# Designing an antibody Fv against a TusA family sulfurtransferase

The target is a TusA family sulfurtransferase from Rhodospirillales, or possibly one domain of that protein. The site is a mostly helical surface with an adjoining loop, where hydrophobic side chains sit alongside basic and acidic ones.

Target sequence: MGDTTVLDVKGLGCPVPILRANRAVKEMIPGDTLEILATDSDAPQDFEIFCDNTGHRYLGCEKQDDVFVIRLEIVT

Starting Fv: VH: QVQLVESGGGVVQPGRSLRLSCAASGFTISSYDMHWVRQAPGKGLEWVAIIWSDGSNKYYADSVKGRFTISRDNSKNTLHLQMNSLRAEDTAIYYCAREANFLGAFRLGNPMDVWGQGTTVTVSS VL: QSVLTQPPSVSEAPRQRVTISCSGSSSEFEDYAINWYQQFPGKAPKLLIYYDDFRYSGVSDRFSGSKSGTSASLAISGLQSEDEAYYYCAAWDKSINRAVFGGGTKLTVL

In silico complex, binder last:
């Protein structure tokens, strides 16, 4: 079980959440989890596609109130 | 084969109008936001305009706003640029460009992945 | 208005590595997606790198992108004479709904 890094992108829209996530994953190692806090309704799908493009594992999305909590695991 | 071909360039006097066309083949422009980009002789690239895939929004560079109109005819697979009140500084090669839609993931800030070879507009008195 | 600043020219010897910088005047530069284009004289631009560091399909892995702070870079390793071209960075400025190109950089391979 790796470390968890939280990325807060509430109130931010495309492309900012993806750009900041791409930056964050470069400082992480395989097995780590990135937890993204987002309010853009497109963010969950954007991060599925991000994982498809990067090879990281999409773990899922939970909605807590008006916040999407998205998690992915660093693979490479 | 994916291709964009511009036409309608020419030599015109200041104050006149010109209409550029861009024909797409090998793909359907209805799925893509489309751009015009120009390049003055010996100069760099200057973005001119964008039109969204459904035609609902258009944006222009300040240098052409109010004079140029971007439009599309999705049924004919064509993009257009109506250029009114032409000035000498509008002299350039005009490129038509397709904005990539990489499975929808990066909806803003997408690059232009397909370019035409350009059509030349010269405005001189 | 956002401005993307590039050096007007860079040069480097064959088989060496060169970097081409692109810097922004806006404090929001880190949140711009930076794209890179190659243009040979008399030809249309060609996409190399998008969203800072994703390589476009078919582009050699000798080309790479990076971004840190208010500066982005295009790196070209193993320089070849066919890499001589103009290189442009570009971004979409979301605050004004406009695309912006840098001034372009001429690469010479000596």
């Amino acid at each position: 079980m790796g470390d968890t890094t939280v990325l807060d992108v509430k109130g931010l829209g495309c492309p900012v959440p993806i750009l900041r996530a791409n930056r964050a994953v470069k400082e992480m190692i395989p097995g780590d989890t990135l937890e993204i806090l987002a309010t853009d309704s497109d963010a969950p799908q954007d991060f599925e596609i991000f994982c498809d493009n990067t090879g990281h594992r999409y773990l899922g999305c939970e909605k807590q109130d008006d916040v999407f909590v998205i998690r992915l695991e660093i693979v490479t | 084969q994916v291709q964009l071909v511009e036409s309608g360039g020419g030599v015109v006097q200041p104050g006149r109008s010109l209409r550029l066309s861009c024909a797409a083949s090998g793909f359907t422009i209805s799925s893509y936001d489309m751009h015009w980009v120009r390049q003055a002789p010996g100069k760099g690239l200057e973005w001119v305009a964008i039109i969204w895939s459904d035609g609902s929004n258009k944006y222009y560079a300040d240098s052409v706003k109010g004079r140029f109109t971007i439009s599309r005819d999705n049924s004919k697979n064509t993009l257009h640029l109506q250029m009114n009140s032409l000035r000498a500084e509008d002299t350039a090669i005009y490129y038509c460009a397709r904005e990539a839609n990489f499975l929808g993931a990066f909806r803003l800030g997408n690059p232009m992945d397909v370019w035409g070879q350009g059509t030349t507009v010269t405005v001189s008195s | 208005q956002s401005v993307l600043t590039q050096p007007p020219s860079v040069s480097e010897a064959p088989r060496q590595r060169v970097t081409i910088s692109c810097s922004g005047s806006s404090s929001e530069f880190e949140d711009y997606a930076i794209n890179w284009y190659q243009q040979f004289p008399g030809k249309a631009p060609k996409l190399l790198i998008y969203y800072d560091d994703f390589r476009y399909s078919g582009v050699s892995d000798r080309f790479s992108g990076s971004k840190s702070g208010t500066s982005a870079s295009l790196a070209i390793s193993g320089l070849q004479s066919e890499d001589e071209a103009y290189y442009y960075c570009a971004a979409w400025d979301k605050s004004i709904n406009r695309a912006v190109f840098g001034g372009g950089t001429k690469l010479t391979v000596l």

Numbering runs sequentially along each chain and does not follow an antibody numbering scheme. All structures and binding outcomes here are predictions, with no affinity measurements behind them.

In the starting model, heavy-chain CDR-H3 reaches the target's Ile18, Asp40 and Asp42. The light-chain loops CDR-L1 and CDR-L2 lie along the target helix running from Pro15 to Lys26 and also reach Thr54. Each candidate is built on the current lead, initially this starting Fv, and compared with it.

## CDR-H3 and the light-chain loops

The first candidate, heavy-chain Ala105Ser, is predicted to bind more tightly and becomes the current lead. The alanine in CDR-H3 only grazes the target's Asp46 and Ile49, and the serine makes no consistent contact in this model. A hydroxyl may suit these polar surroundings, but the contacts do not explain the gain.

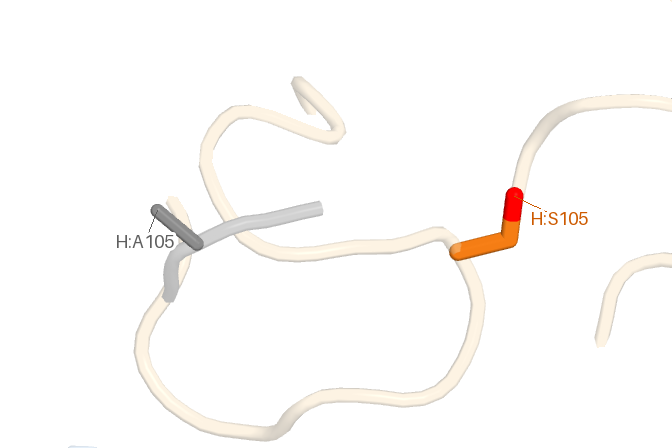
Heavy-chain Ala105Ser, with the old binder overlaid on the new pose, shows the old side chain in gray and the new in orange; target residues, blue in close-ups, are too distant to appear. In every panel, a dashed line is a polar contact in that particular model; the text goes by what most predictions agree on, which may be fewer bonds.

Light-chain Phe54Ile gives a large predicted loss and is dropped. The phenylalanine in CDR-L2 rests against the target's Asn22, Phe50 and Thr54, whereas with isoleucine the model cannot place the Fv reliably. Both residues are hydrophobic, so the ring's flat shape and reach probably matter.

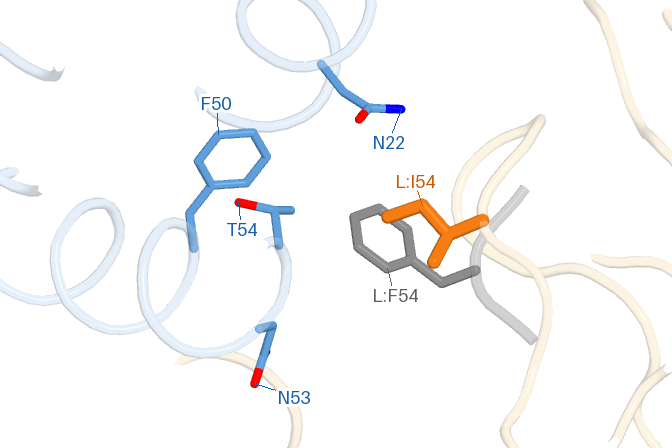
Light-chain Phe54Ile is shown with target Asn22, Phe50, Asn53 and Thr54.

With light-chain Asp31Tyr, the Fv is a much poorer predicted binder, and the lead stands. This CDR-L1 aspartate lies against the target's Val16 and forms salt bridges with Arg20 and Arg23. The tyrosine variant has no dependable binding geometry, plausibly because a bulky, neutral ring replaces the charge that pairs with those arginines.

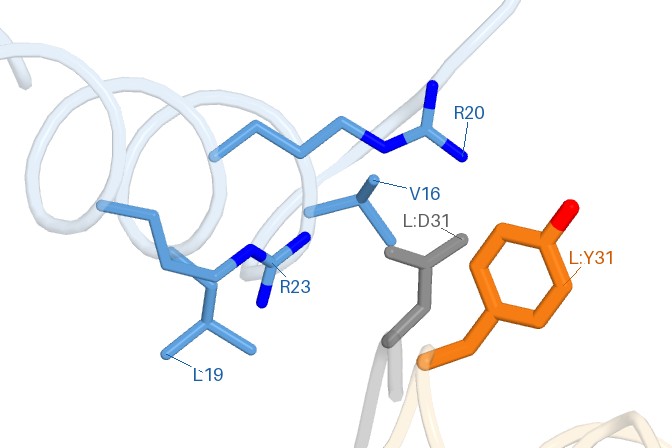
Light-chain Asp31Tyr is overlaid on the earlier design's pose, beside target Val16, Leu19, Arg20 and Arg23.

## The patch around target Phe50, and CDR-L2

Heavy-chain Leu103Phe brings a predicted gain and is carried forward. Leucine at this CDR-H3 position contacts only the target's Ile49, while phenylalanine also reaches Ile18 and Phe50. The broader ring appears to cover more of this hydrophobic patch, shielding it from water.

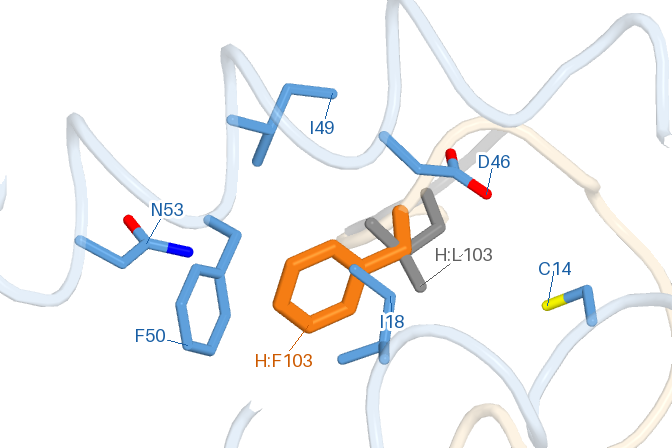
Heavy-chain Leu103Phe is shown with target Cys14, Ile18, Asp46, Ile49, Phe50 and Asn53.

Light-chain Asp52Tyr is far less likely to bind, by the model, and is set aside. The CDR-L2 aspartate just brushes the target's Leu19, yet replacing it leaves the Fv's placement uncertain. So faint a contact does not account for the result, though the aspartate may support the loop's shape or complement nearby positive charge.

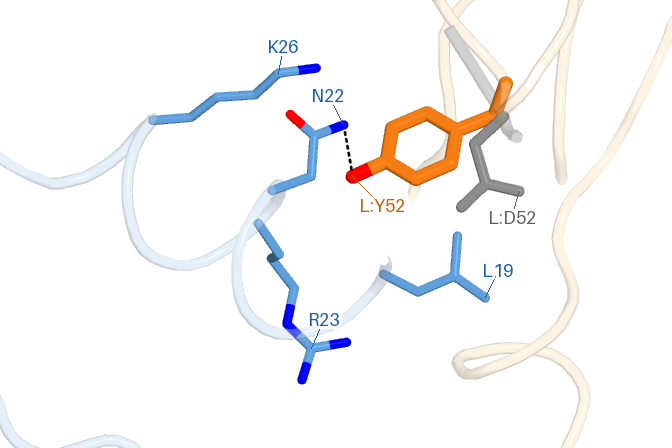
Light-chain Asp52Tyr is shown with target Leu19, Asn22, Arg23 and Lys26.

Heavy-chain Phe103Trp + light-chain Phe54Leu is predicted to bind much more weakly, so both phenylalanines stay. In the current lead, the heavy-chain ring meets the target's Ile18, Ile49 and Phe50, and the light-chain ring meets Asn22, Phe50, Asn53 and Thr54. The double variant yields no trustworthy complex. Tryptophan could be too large or leucine too small, but their effects cannot be separated.

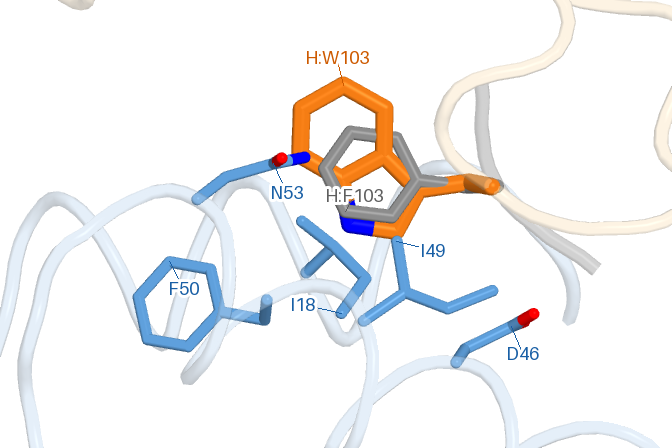
Heavy-chain Phe103Trp is shown with target Ile18, Asp46, Ile49, Phe50 and Asn53.

## The light chain along the target's helices

Light-chain Asp31Gln is a poorer predicted binder and is not kept. Glutamine preserves the contact with the target's Val16 but gives up the salt bridges to Arg20 and Arg23. Neighboring light-chain Glu30 also loses its backbone hydrogen bond to Arg23. A neutral amide seems an inadequate substitute for the carboxylate.

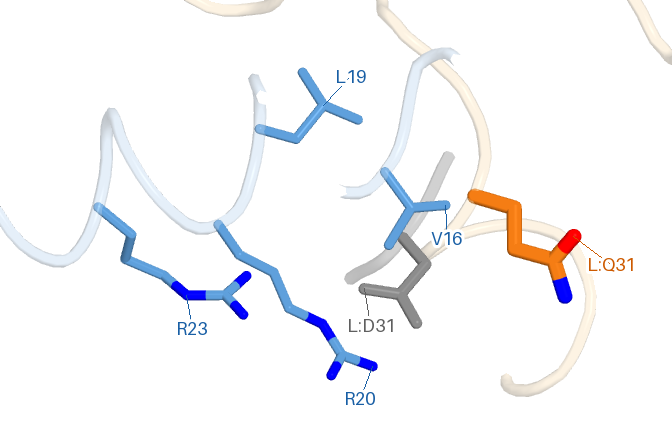
Light-chain Asp31Gln is shown with target Val16, Leu19, Arg20 and Arg23.

For light-chain Phe54Tyr, the predicted loss is large, and the current lead is unchanged. Tyrosine still lies against the target's Asn22 and Thr54 and even hydrogen bonds to Asn22, but it loses Phe50 and Asn53. Light-chain Ala33 also comes away from the target's Pro15. Accommodating the hydroxyl may shift the ring and the surrounding interface, at a cost the new hydrogen bond does not repay.

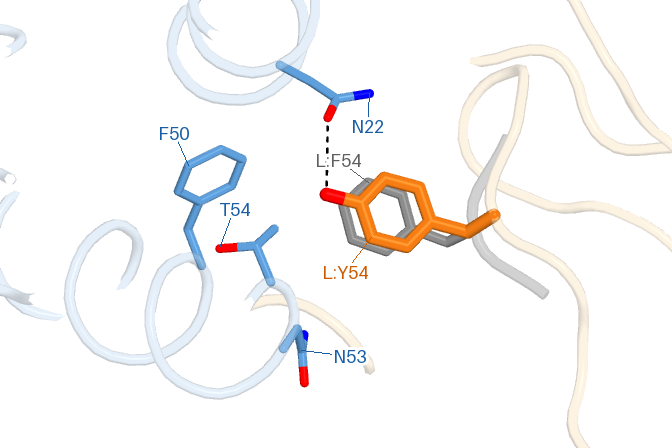
Light-chain Phe54Tyr is shown with target Asn22, Phe50, Asn53 and Thr54.

Light-chain Asp31Ser is predicted to bind more weakly and is discarded. Serine only skims the target's Pro15, Val16 and Leu19, and the aspartate's salt bridges are gone. Light-chain Glu30 picks up a salt bridge to the target's Arg20 but loses its backbone hydrogen bond to Arg23. Large, medium and small neutral replacements all fall short at light-chain position 31, which points to the negative charge as their shared missing feature.

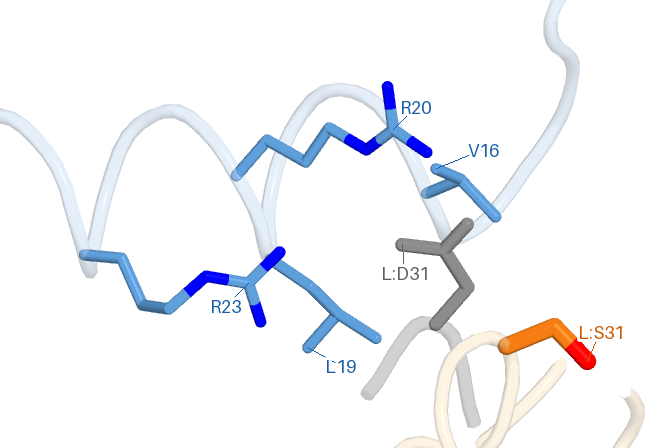
Light-chain Asp31Ser is shown with target Val16, Leu19, Arg20 and Arg23.

Light-chain Ala33Phe makes the Fv far less likely to bind, by the model, so alanine remains. Its methyl group in CDR-L1 sits against the target's Pro15 and Leu19, while the phenylalanine variant has no well-defined docking position. The likely reason is that this close approach leaves no room for a ring, however hydrophobic the surface.

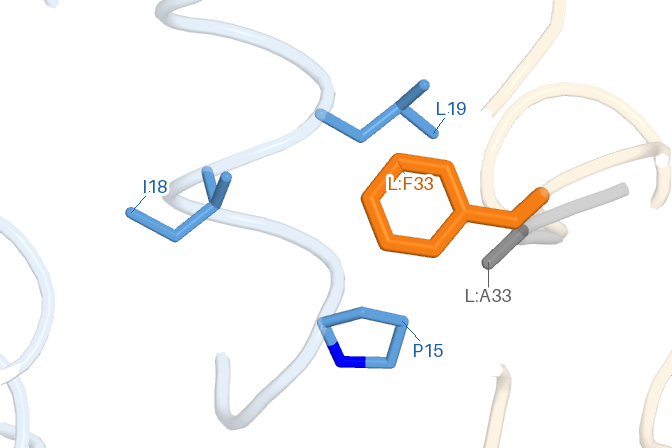
Light-chain Ala33Phe is shown with target Pro15, Ile18 and Leu19.

## CDR-H3 near target Asp42, and CDR-L2 near Leu19

Heavy-chain Ser105Tyr leaves predicted binding about the same and is not adopted. In the current lead, serine lightly touches the target's Cys14, Asp42 and Asp46. Tyrosine leans on Asp42 and makes a backbone hydrogen bond to it. The position seems to have room for a large side chain, but the added contact brings no clear advantage.

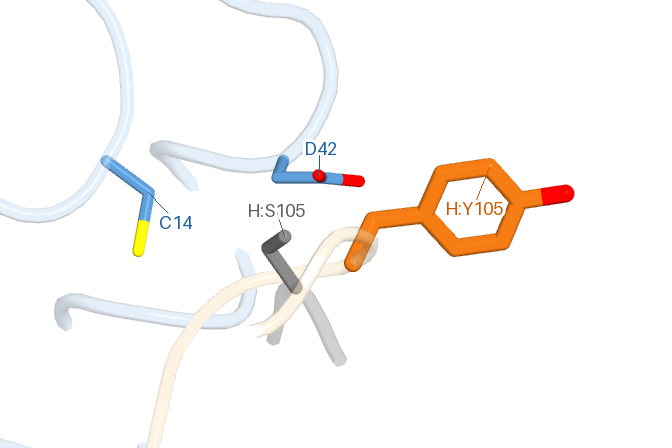
Heavy-chain Ser105Tyr is shown with target Cys14 and Asp42.

A large predicted loss follows from light-chain Asp52Ser, which is dropped. The aspartate again has only marginal contact with the target's Leu19, and the serine variant cannot be positioned with confidence. Since small serine and large tyrosine both fare badly, bulk alone is an unlikely cause. The carboxylate probably has a structural or electrostatic role that the contacts do not reveal.

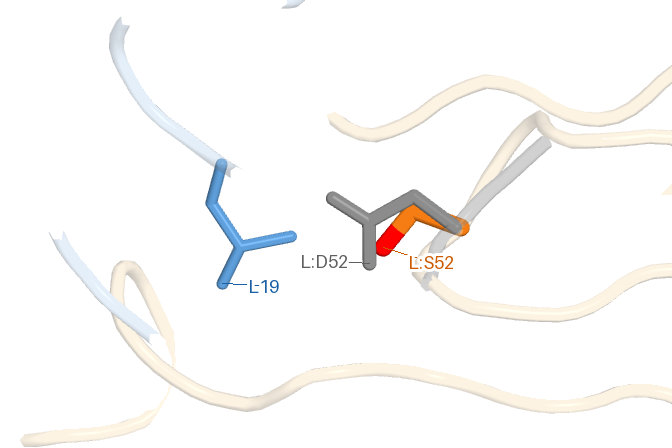
Light-chain Asp52Ser is shown with target Leu19.

Heavy-chain Phe103Glu is a much poorer predicted binder, and phenylalanine is retained. The ring covers the target's Ile18, Ile49 and Phe50, but with glutamate the model finds no convincing arrangement. Burying a charge on that hydrophobic patch would be costly, and the target's nearby Asp46 could add repulsion.

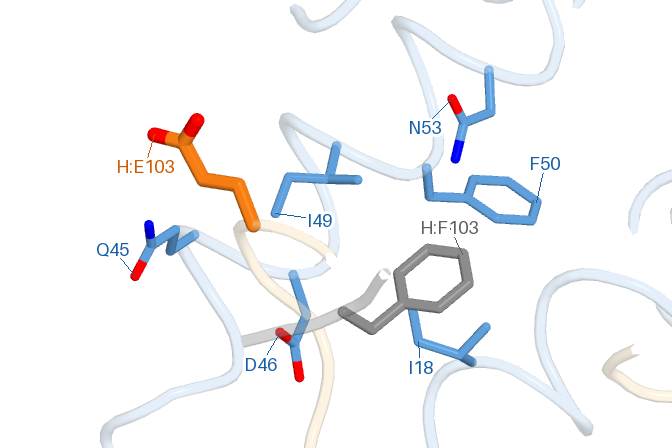
Heavy-chain Phe103Glu is overlaid on the earlier design's pose, beside target Ile18, Gln45, Asp46, Ile49, Phe50 and Asn53.

## Around target Cys14 and the neighboring helices

With heavy-chain Gly109Ala, the Fv is predicted to bind more tightly, and this candidate becomes the current lead. Glycine has no lasting contact with the target, whereas alanine's methyl group settles against the target's Pro15. It may fill a small gap, and replacing glycine could also make CDR-H3 less flexible.

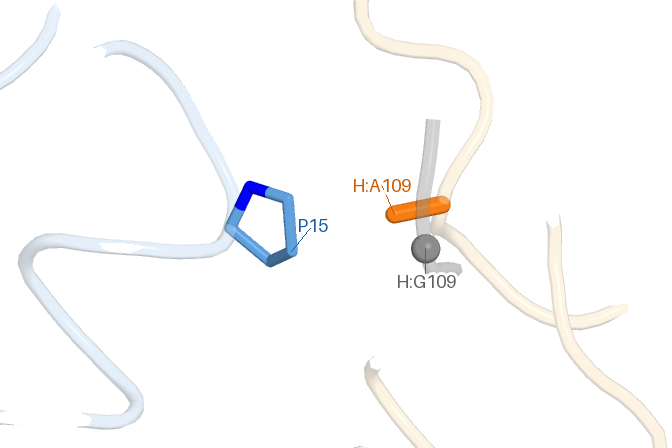
Heavy-chain Gly109Ala is shown with target Pro15.

Heavy-chain Arg107Asn is a better predicted binder and is carried forward. In the starting model, this arginine forms salt bridges with the target's Asp40 and Asp42, but in the current lead it contacts only Cys14. Asparagine keeps that contact, so the contacts alone do not explain the gain. A compact, neutral side chain may be easier to accommodate than a long, charged one that has lost its partners.

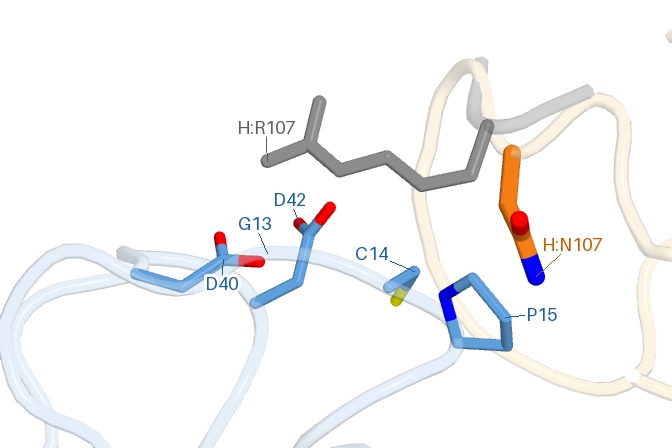
Heavy-chain Arg107Asn is shown with target Gly13, Cys14, Pro15, Asp40 and Asp42.

Heavy-chain Leu108Gly + light-chain Tyr32Met produces a predicted gain, and both substitutions enter the current lead. Neither leucine nor glycine engages the target steadily from CDR-H3, while in CDR-L1 both tyrosine and methionine just graze the target's Leu19. The benefit may be indirect, through loop shape, and cannot be assigned to either substitution alone.

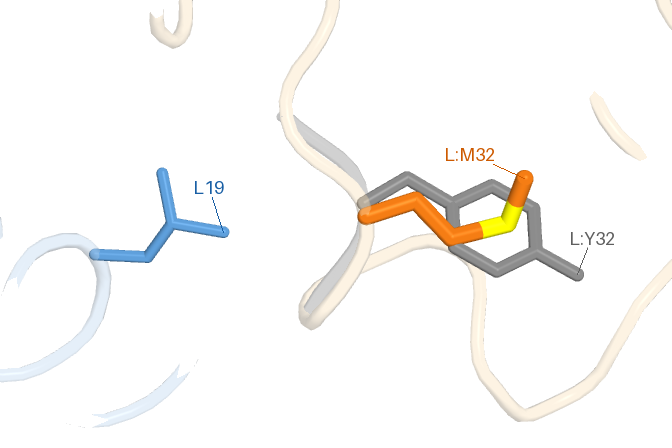
Light-chain Tyr32Met is shown with target Leu19.

Heavy-chain Asn107Ile + light-chain Phe54Gln is predicted to bind far more weakly, and neither substitution is kept. Isoleucine loses the asparagine's contact with the target's Cys14. Glutamine trades the ring's contacts with the target's Asn22, Phe50, Asn53 and Thr54 for a hydrogen bond to Asn53.

Elsewhere, heavy-chain Phe106 moves against the target's Cys14 and light-chain Tyr50 hydrogen bonds to Asn53. Heavy-chain Ser105, however, loses the hydrogen bonds it makes to the target's Asp42 in the current lead. Removing the ring fits the earlier losses at light-chain position 54, but the isoleucine may contribute too.

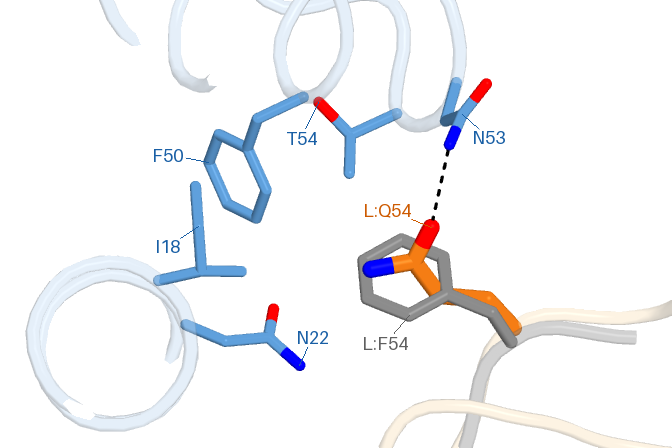
Light-chain Phe54Gln is shown with target Ile18, Asn22, Phe50, Asn53 and Thr54.

## The whole interface

The best design overall combines heavy-chain Leu103Phe + Ala105Ser + Arg107Asn + Leu108Gly + Gly109Ala with light-chain Tyr32Met. It is a much better predicted binder than the starting Fv, and its interface is modelled with confidence.

Final Fv: VH: QVQLVESGGGVVQPGRSLRLSCAASGFTISSYDMHWVRQAPGKGLEWVAIIWSDGSNKYYADSVKGRFTISRDNSKNTLHLQMNSLRAEDTAIYYCAREANFFGSFNGANPMDVWGQGTTVTVSS VL: QSVLTQPPSVSEAPRQRVTISCSGSSSEFEDMAINWYQQFPGKAPKLLIYYDDFRYSGVSDRFSGSKSGTSASLAISGLQSEDEAYYYCAAWDKSINRAVFGGGTKLTVL

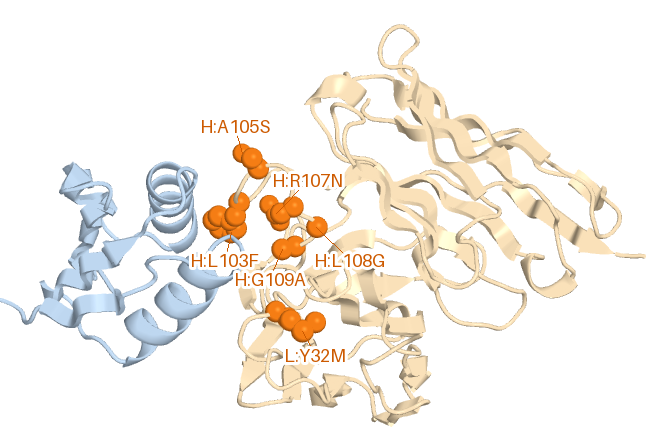
The final complex shows the target in pale blue and the Fv in pale orange, with side chains that differ from the start as orange spheres.

The predictions favor phenylalanine on both sides of the target's Phe50: heavy-chain Phe103 toward Ile18 and Ile49, and light-chain Phe54 toward Asn22, Asn53 and Thr54. Against the target's Pro15, they favor small hydrophobic residues at light-chain Ala33 and heavy-chain Ala109. Light-chain Tyr51, never varied, also covers the target's Pro15, Ile18 and Leu19.

The target's basic face is best matched by acids. Light-chain Asp31 pairs with the target's Arg20 and Arg23, the untested light-chain Asp53 pairs with Lys26, and light-chain Asp52 is favored despite little direct contact. On the acidic side, the final model uses neutral hydrogen bonding, from heavy-chain Ser105 to the target's Asp42 and through a backbone bond between heavy-chain Gly104 and Asp46. Compact heavy-chain Asn107 sits beside the target's Cys14.

The predictions argue against removing the charge at light-chain positions 31 or 52, putting a ring at light-chain position 33, or placing an acid at heavy-chain position 103. They also disfavor replacing light-chain Phe54, even with a residue as similar as tyrosine.